Scientist: The target is a DUF1659 domain-containing protein from Eubacteriales: MAVVSTPVSSALSIKFKAGIDSKGKDIIKSKKFSNVKVTAAPDKLLEIGTALGSLLKNEFVSVERTDDSVLVNE

The starting antibody Fv is: VH: QVQLVQSGAEVKKPGASVKVSCKAFGYNFKTNLIHWVRQAPGQGLEWVGWIHALFDIKNYAQKFQGRVTMTRDTSISTAYMELSRLRSDDTAVYYCARRNNGITGLDIWGQGTMVTVSS VL: DIQMTQSPSSVSASVGDRVTIACRASESIGNDLNWYQQRPGKAPQLLIYAASRLHSGVPSRFSGSGSGTDFTLTINSLQPEDFATYYCQQSDANSVTFGGGTKLEIK

Backbone model:
């Protein structure tokens, strides 16, 4: 009996600069897009995420991917 | 190198239409806005609008609503601006420019396309 | 739409001078203000973004300051290649507005 990690969901997050705090440091915020296919290719996610980021008035920072998996006995 | 290359000069009569092209090189065309900015002889810069290359989303300056159409063809990394019902005060150099996502400025400009409208 | 007012409309100066150009927005725009240089017969070039940040390759004699409604471009120790027209630009996502421009001429 083996334990396997089974992917169940993925999400895409766009990071952007949302201003400057009182110490002159950039404030970073994010927008999250759920329901990304767990099989989505990283290069396509980067392209789509970067394109979505360009619709914001804010300075784009990064595209990030979060994956969730369940651990199950097979 | 990153650059935008525009179509050549155009001479038009009043009432006609003009379509200017802007081909992108050296970056992923799909990831950025393309802005269109014009400059009449001896005058300042005037924003016409922008198009998002991937999503085909557009935003036109109020002055040009109903007369301008922005399109793109991602297979050849090219944006287009078409201006209809031309009149003599549409005579200008028309620039395309890329909005840089990381700094929000228009960091790469095309060489400009002179459009002359003469009666 | 946000109106951008530049002053002066022109200025004469000598090489080595310090020149200040002002730009005023009709409403607060935070630091969403860019500056461009346009030499005769050429496309504009980005100088400064986010009110005060120098674009890559721009000489350090250029600086920007201000926030809200009042912004300034400063050129310290003017050089021959700096004789051009300068534009401010607000970068609101709904609309883009340029200032009227400031022509910098050699005295």
């Amino acid at each position: 009996m083996a334990v396997v990690s089974t992917p169940v969901s993925s999400a895409l997050s766009i990071k952007f600069k949302a201003g400057i705090d009182s110490k002159g440091k950039d404030i970073i915020k994010s927008k999250k897009f759920s329901n990304v296919k767990v099989t989505a290719a990283p290069d396509k996610l980067l392209e789509i995420g970067t394109a979505l980021g360009s619709l914001l008035k804010n300075e784009f920072v990064s595209v990030e991917r979060t994956d969730d998996s369940v651990l199950v006995n097979e | 190198q990153v650059q935008l290359v525009q179509s050549g000069a155009e001479v038009k009569k009043p009432g006609a239409s003009v379509k200017v092209s802007c081909k992108a090189f050296g970056y992923n065309f799909k990831t950025n806005l393309i802005h269109w900015v014009r400059q009449a002889p001896g005058q300042g810069l005037e924003w016409v609008g922008w198009i998002h290359a991937l999503f085909d989303i557009k935003n036109y300056a109020q002055k040009f609503q109903g007369r301008v159409t922005m399109t793109r063809d991602t297979s050849i990394s090219t944006a287009y601006m078409e201006l209809s019902r031309l009149r003599s005060d549409d005579t200008a150099v028309y620039y395309c420019a890329r909005r840089n996502n990381g700094i929000t400025g228009l960091d790469i400009w095309g060489q400009g396309t002179m459009v002359t409208v003469s009666s | 739409d946000i109106q951008m007012t530049q002053s002066p409309s022109s200025v004469s100066a000598s090489v080595g001078d310090r020149v200040t150009i002002a730009c005023r927005a009709s409403e607060s725009i935070g630091n969403d203000l860019n500056w461009y240089q346009q030499r005769p017969g050429k496309a504009p070039q980005l100088l400064i973004y986010a009110a005060s940040r120098l674009h890559s390759g721009v000489p350090s004699r250029f600086s920007g300051s201000g926030s809200g409604t009042d912004f300034t471009l400063t050129i310290n120790s003017l050089q021959p290649e700096d004789f051009a027209t300068y534009y401010c630009q607000q970068s609101d996502a709904n609309s883009v507005t340029f200032g009227g421009g400031t022509k910098l001429e050699i005295k």

Colleague: All structures and effects of edits here are inferred from computational predictions, not measured.

Scientist: Numbering sequentially along the heavy chain (HC) and light chain (LC), the first trial is R to Y at position 53, in LC CDR2. What happens?

Colleague: Computed binding goes down. LC R53 sits near target K17, so removing its positive charge might seem helpful. Yet the tyrosine variant cannot be placed reliably on the target, leaving the loss unexplained. The start remains the incumbent.

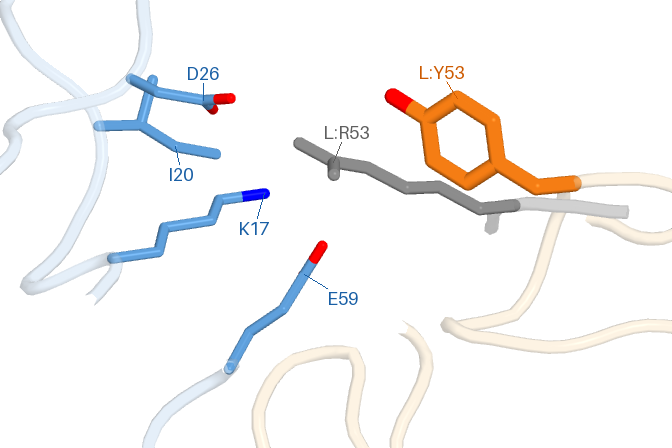
LC R to Y at position 53, with the old side chain gray, the new one orange, and target K17, I20, D26 and E59 blue. Each close-up shows one of several predicted models, with close polar atoms joined by dashes; some don't hold up in repeat predictions, and the text doesn't count them.

Scientist: What about G to Y at position 102 in HC CDR3, with A to P at position 93 in LC CDR3?

Colleague: Computed binding goes up sharply, and both edits enter the incumbent. HC G102 only grazes target E59 and F60, whereas tyrosine rests against F60, a plausible aromatic pairing. LC P93 keeps alanine's contact with target K57 and may stiffen its loop. HC L54 also reaches target I48, and HC N101 gains a hydrogen bond to the target's T50 backbone. This trial cannot divide the credit.

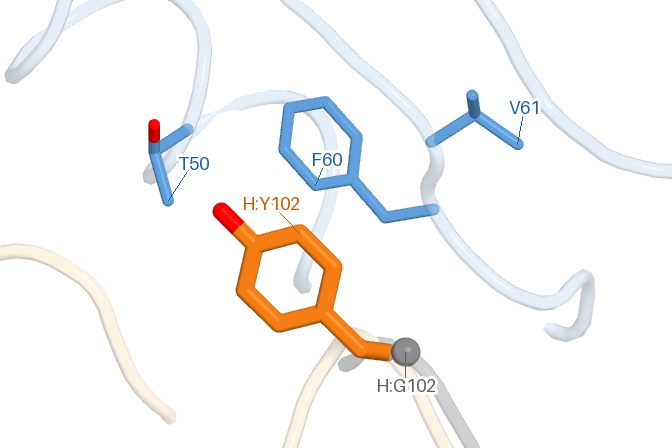
HC G to Y at position 102, with target T50, F60 and V61.

Scientist: Suppose the HC takes N to S at position 28 in CDR1 and R to Q at position 99 in CDR3?

Colleague: That sends computed binding far down. In the incumbent, HC N28 hydrogen-bonds to target E47, and HC R99 to the backbone of target S54 and L56. Shorter side chains may not reach those partners, but there is no dependable pose, and either edit could be responsible.

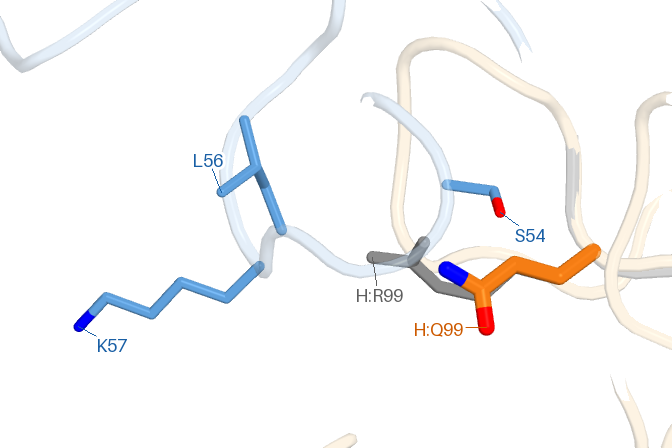
HC R to Q at position 99, overlaid on the incumbent's pose, with target S54, L56 and K57.

Scientist: How does Y to W at position 102 of the HC fare?

Colleague: Computed binding goes down steeply. Tyrosine lies against target F60, but tryptophan finds no stable contact, and neighboring HC N101 stops packing there too. The larger ring system may not fit.

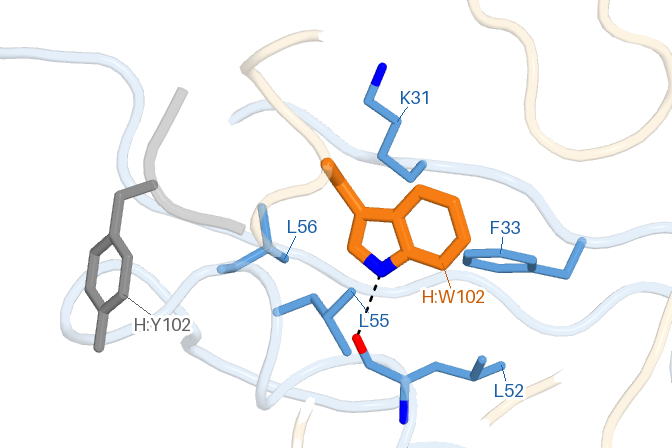
HC Y to W at position 102, with the incumbent overlaid on the new pose beside target K31, F33, L52, L55 and L56.

Scientist: And T to W at position 104 in HC CDR3, plus D to W at position 92 in LC CDR3?

Colleague: Together they take computed binding a long way down. HC T104 touches target E59 and LC D92 touches target K57. Two bulky rings may crowd this charged target loop, though the variant's placement is too uncertain to tell.

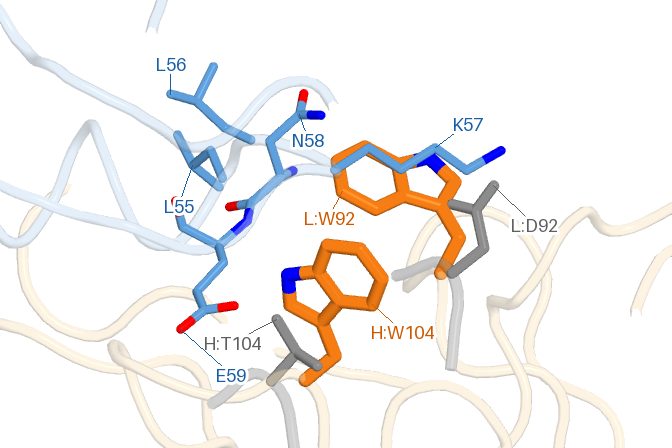
HC T to W at position 104 and LC D to W at position 92, with target L55 through E59.

Scientist: What does Y to K at position 102 of the HC do?

Colleague: Computed binding goes down heavily, and no reliable pose emerges. A flexible, charged lysine is probably a poor substitute for a ring against target F60.

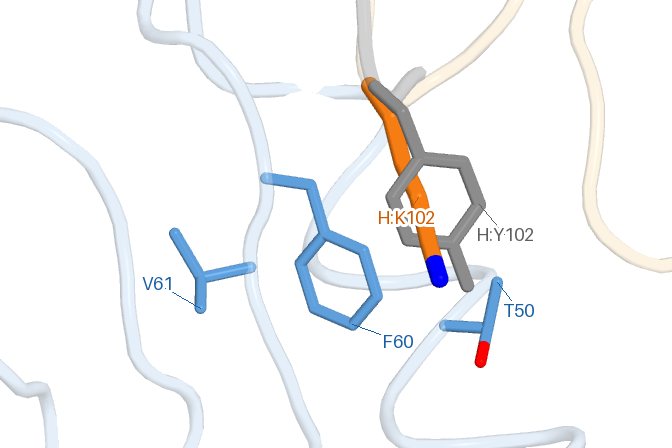
HC Y to K at position 102, overlaid on the incumbent's pose, with target T50, F60 and V61.

Scientist: And HC Y to A at position 102?

Colleague: Again computed binding goes far down. The complex is uncertain, but alanine, although nonpolar, presumably cannot cover target F60 as tyrosine does.

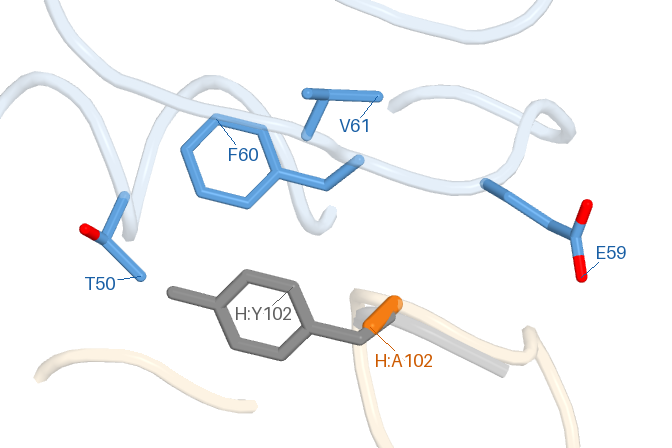
HC Y to A at position 102, overlaid on the incumbent's pose, with target T50, E59, F60 and V61.

Scientist: What about HC Y to S at position 102?

Colleague: With serine, computed binding also goes down sharply, without a trustworthy pose. It offers a hydroxyl but no ring. Taken together, the variants suggest that tyrosine's particular size and shape suit target F60, and HC Y102 stays.

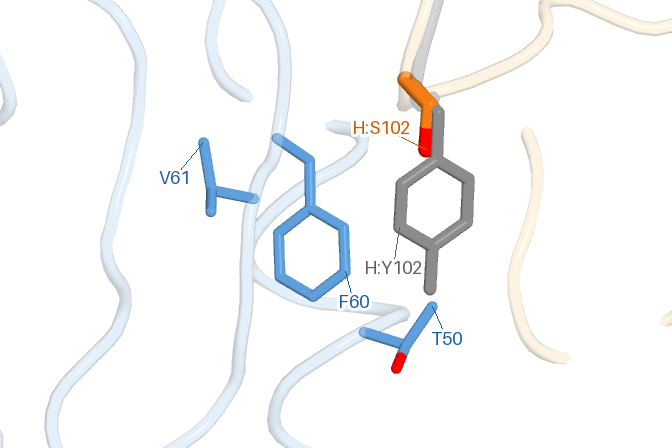
HC Y to S at position 102, with target T50, F60 and V61.

Scientist: In HC CDR1, what follows from L to H at position 33?

Colleague: Computed binding goes down a great deal. HC L33 only brushes target S54 and L55, while histidine hydrogen-bonds to the S54 backbone. However, HC W50 loses target L55, HC L54 loses target I48, and HC N101 loses its bond to target T50. The new bond seems to cost the surrounding fit.

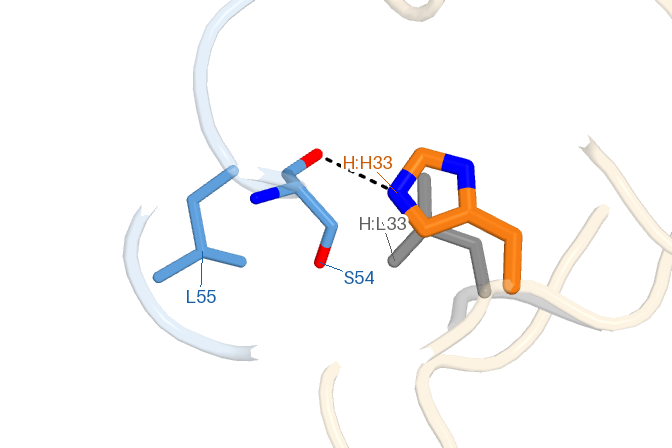
HC L to H at position 33, with target S54 and L55.

Scientist: How about R to N at position 53 of the LC?

Colleague: It drives computed binding far down. In this incumbent, LC R53 forms a salt bridge with target E59 despite lying near target K17. Short, neutral asparagine cannot supply that charge pairing, which may matter, although its own position is unresolved.

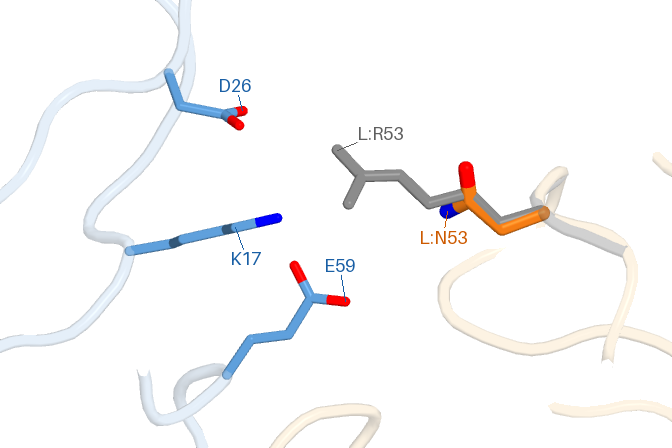
LC R to N at position 53, overlaid on the incumbent's pose, with target K17, D26 and E59.

Scientist: This trial pairs H to L at position 52 in HC CDR2 with T to R at position 104 in HC CDR3. Which way does it go?

Colleague: Computed binding goes down, so neither edit is kept. HC L52 retains histidine's packing against target A51 and L55 but gives up hydrogen bonds to target S54 and the A51 backbone. HC R104 extends beyond threonine's contact with target E59 to N58 and K57, bonding to the latter's backbone. HC K30 also gains a salt bridge to target E47. These contacts do not reveal which edit hurts.

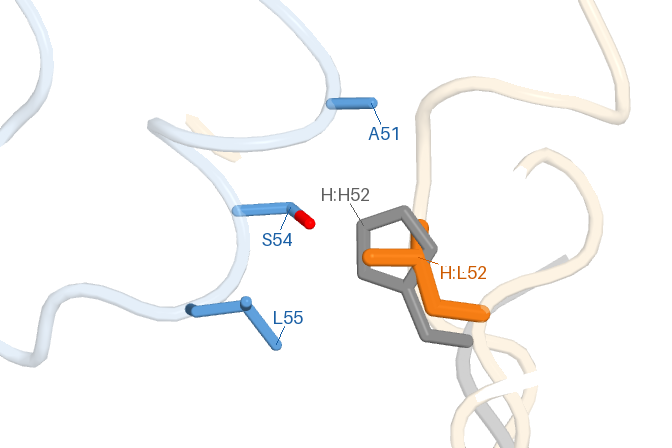
HC H to L at position 52, with target A51, S54 and L55.

Scientist: What of I to K at position 57 in HC CDR2, with S to Q at position 91 in LC CDR3?

Colleague: Computed binding goes up, making this the incumbent. HC I57 hardly reaches target L55, while lysine packs against it, perhaps through its long hydrocarbon stem. LC S91 has no consistent partner, but the longer glutamine hydrogen-bonds to the backbone of target K57. Either edit, or both, may account for the gain.

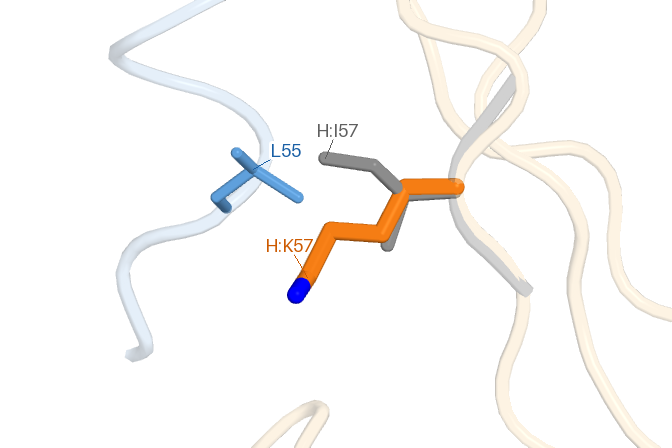
HC I to K at position 57, with target L55.

Scientist: On this incumbent, what does LC R to Y at position 53 do?

Colleague: Here computed binding goes down sharply. The like-charge pairing with target K17 disappears, but tyrosine makes no lasting contact in arginine's place. Arginine's attraction to nearby acidic target residues may outweigh the repulsion.

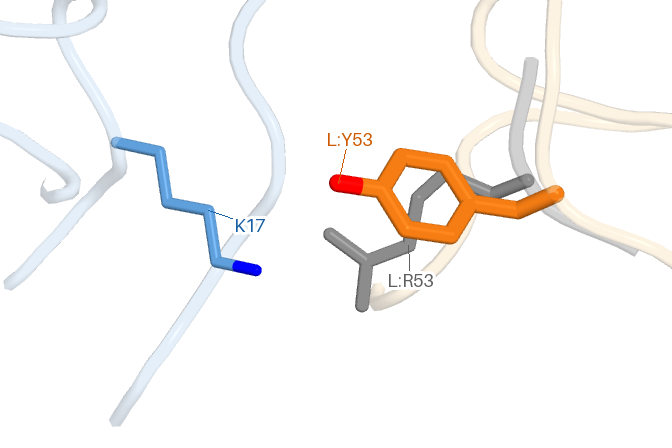
LC R to Y at position 53, with target K17.

Scientist: And T to Y at position 31 in HC CDR1, with W to Y at position 50 in HC CDR2?

Colleague: The pair pulls computed binding far down. HC Y31 touches target E47 and T50 as threonine does, while HC Y50 only skims target L55, where tryptophan packs. Thinner hydrophobic cover is a plausible cause, but the added bulk at HC position 31 could also matter.

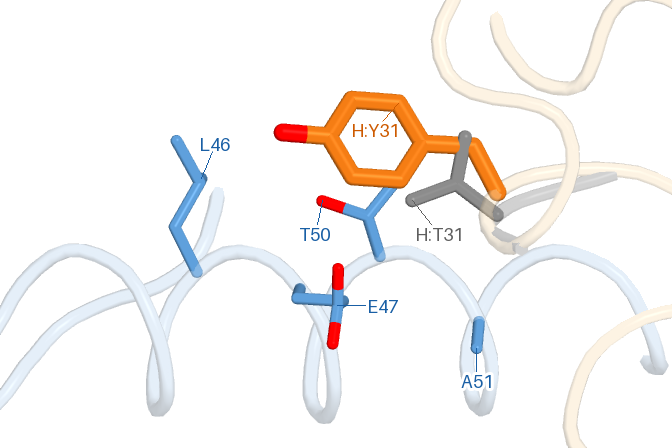
HC T to Y at position 31, with target L46, E47, T50 and A51.

Scientist: What happens with HC H to L at position 52 alone?

Colleague: Computed binding goes up, and the edit joins the incumbent. Leucine trades histidine's hydrogen bonds for packing across target A51, S54 and L55, suggesting that this helix face suits a nonpolar partner. HC K30 gains a salt bridge to target E47, and HC T31 gains contact with target A51 and a backbone hydrogen bond to S54, although HC F55 loses target L55. The earlier paired loss may therefore reflect HC R104, but the backgrounds also differ.

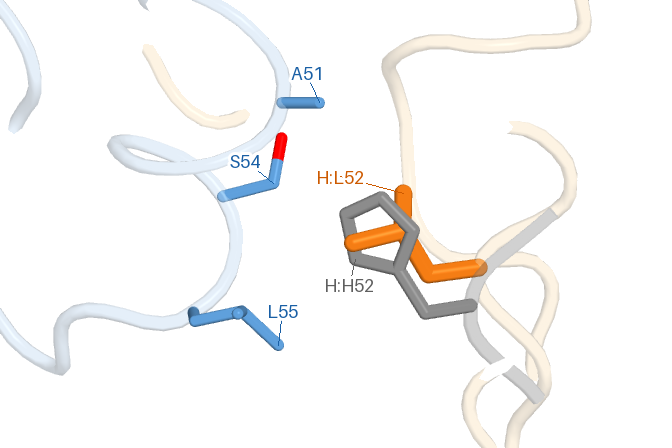
HC H to L at position 52, with target A51, S54 and L55.

Scientist: Within HC CDR3, how do N to F at position 101 and I to K at position 103 fare?

Colleague: Computed binding goes down steeply. HC F101 keeps asparagine's packing and its backbone bond to target F60, but loses the hydrogen bonds to target S54 and the T50 backbone. HC I103 grazes target E59, while lysine finds no regular partner. LC D32, Q91 and D92 also lose interactions with target K57. Neither edit can be blamed alone.

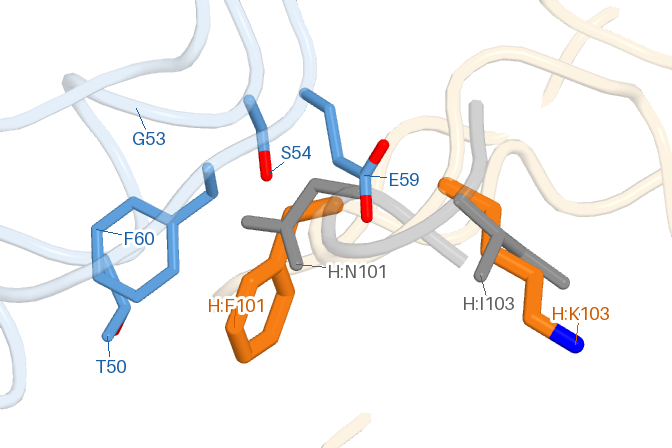
HC N to F at position 101 and I to K at position 103, with target T50, G53, S54, E59 and F60.

Scientist: And HC N to I at position 101, with LC P to V at position 93?

Colleague: Computed binding goes far down. Like phenylalanine, HC I101 holds target F60 but lacks the bonds to target T50 and S54. LC V93 touches target L56 and K57 as proline does. Elsewhere, target K57 loses LC D92 but gains a backbone bond from HC R99, and HC F55 regains target L55. Both replacements of HC N101 suggest that its amide matters, though neither isolates it.

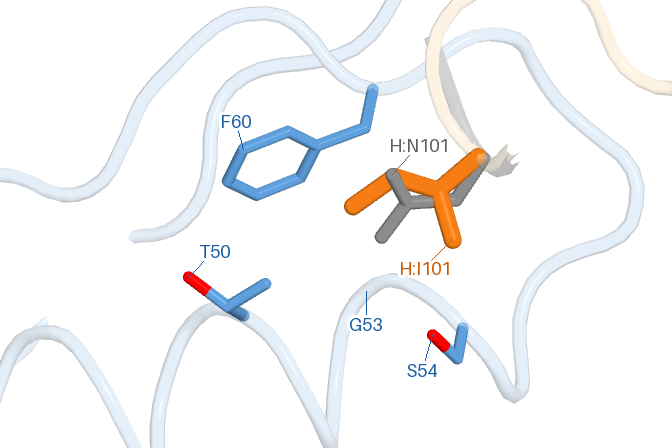
HC N to I at position 101, with target T50, G53, S54 and F60.

Scientist: Which design ranks highest overall?

Colleague: The incumbent with HC L52, K57 and Y102 and LC Q91 and P93, whose computed binding is far above the start's: VH: QVQLVQSGAEVKKPGASVKVSCKAFGYNFKTNLIHWVRQAPGQGLEWVGWILALFDKKNYAQKFQGRVTMTRDTSISTAYMELSRLRSDDTAVYYCARRNNYITGLDIWGQGTMVTVSS VL: DIQMTQSPSSVSASVGDRVTIACRASESIGNDLNWYQQRPGKAPQLLIYAASRLHSGVPSRFSGSGSGTDFTLTINSLQPEDFATYYCQQQDPNSVTFGGGTKLEIK

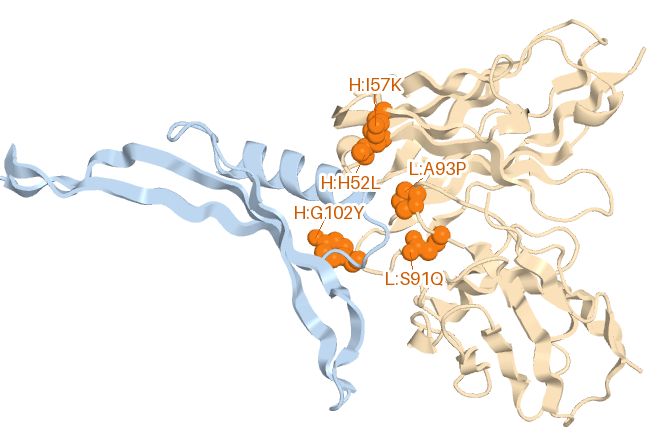
The whole final complex, with the target pale blue, the binder pale orange and side chains that differ from the start as orange spheres.

Scientist: So what does this target want from a binder?

Colleague: Along the target helix, the predictions favor nonpolar cover of I48, A51, L52 and L55, supplied by HC W50, L52, L54, F55 and probably the stem of HC K57. HC K30 adds a positive partner for target E47.

From the helix into the following loop, they favor hydrogen-bond donors that reach the target backbone: HC N101, HC R99 and LC Q91. The best-supported preference is tyrosine at HC position 102 against target F60. Target K57 meets acidic LC D32 and D92 and compact LC P93, while LC R53 pairs with target D26 in the final design.

The predictions argue against replacing HC Y102, removing LC R53 merely because a like charge is near, or putting histidine at HC position 33. Less certainly, since the edits come in pairs, they disfavor bulk at HC position 104 and nonpolar side chains at HC position 101. An added contact appears worthwhile only when the surrounding fit survives.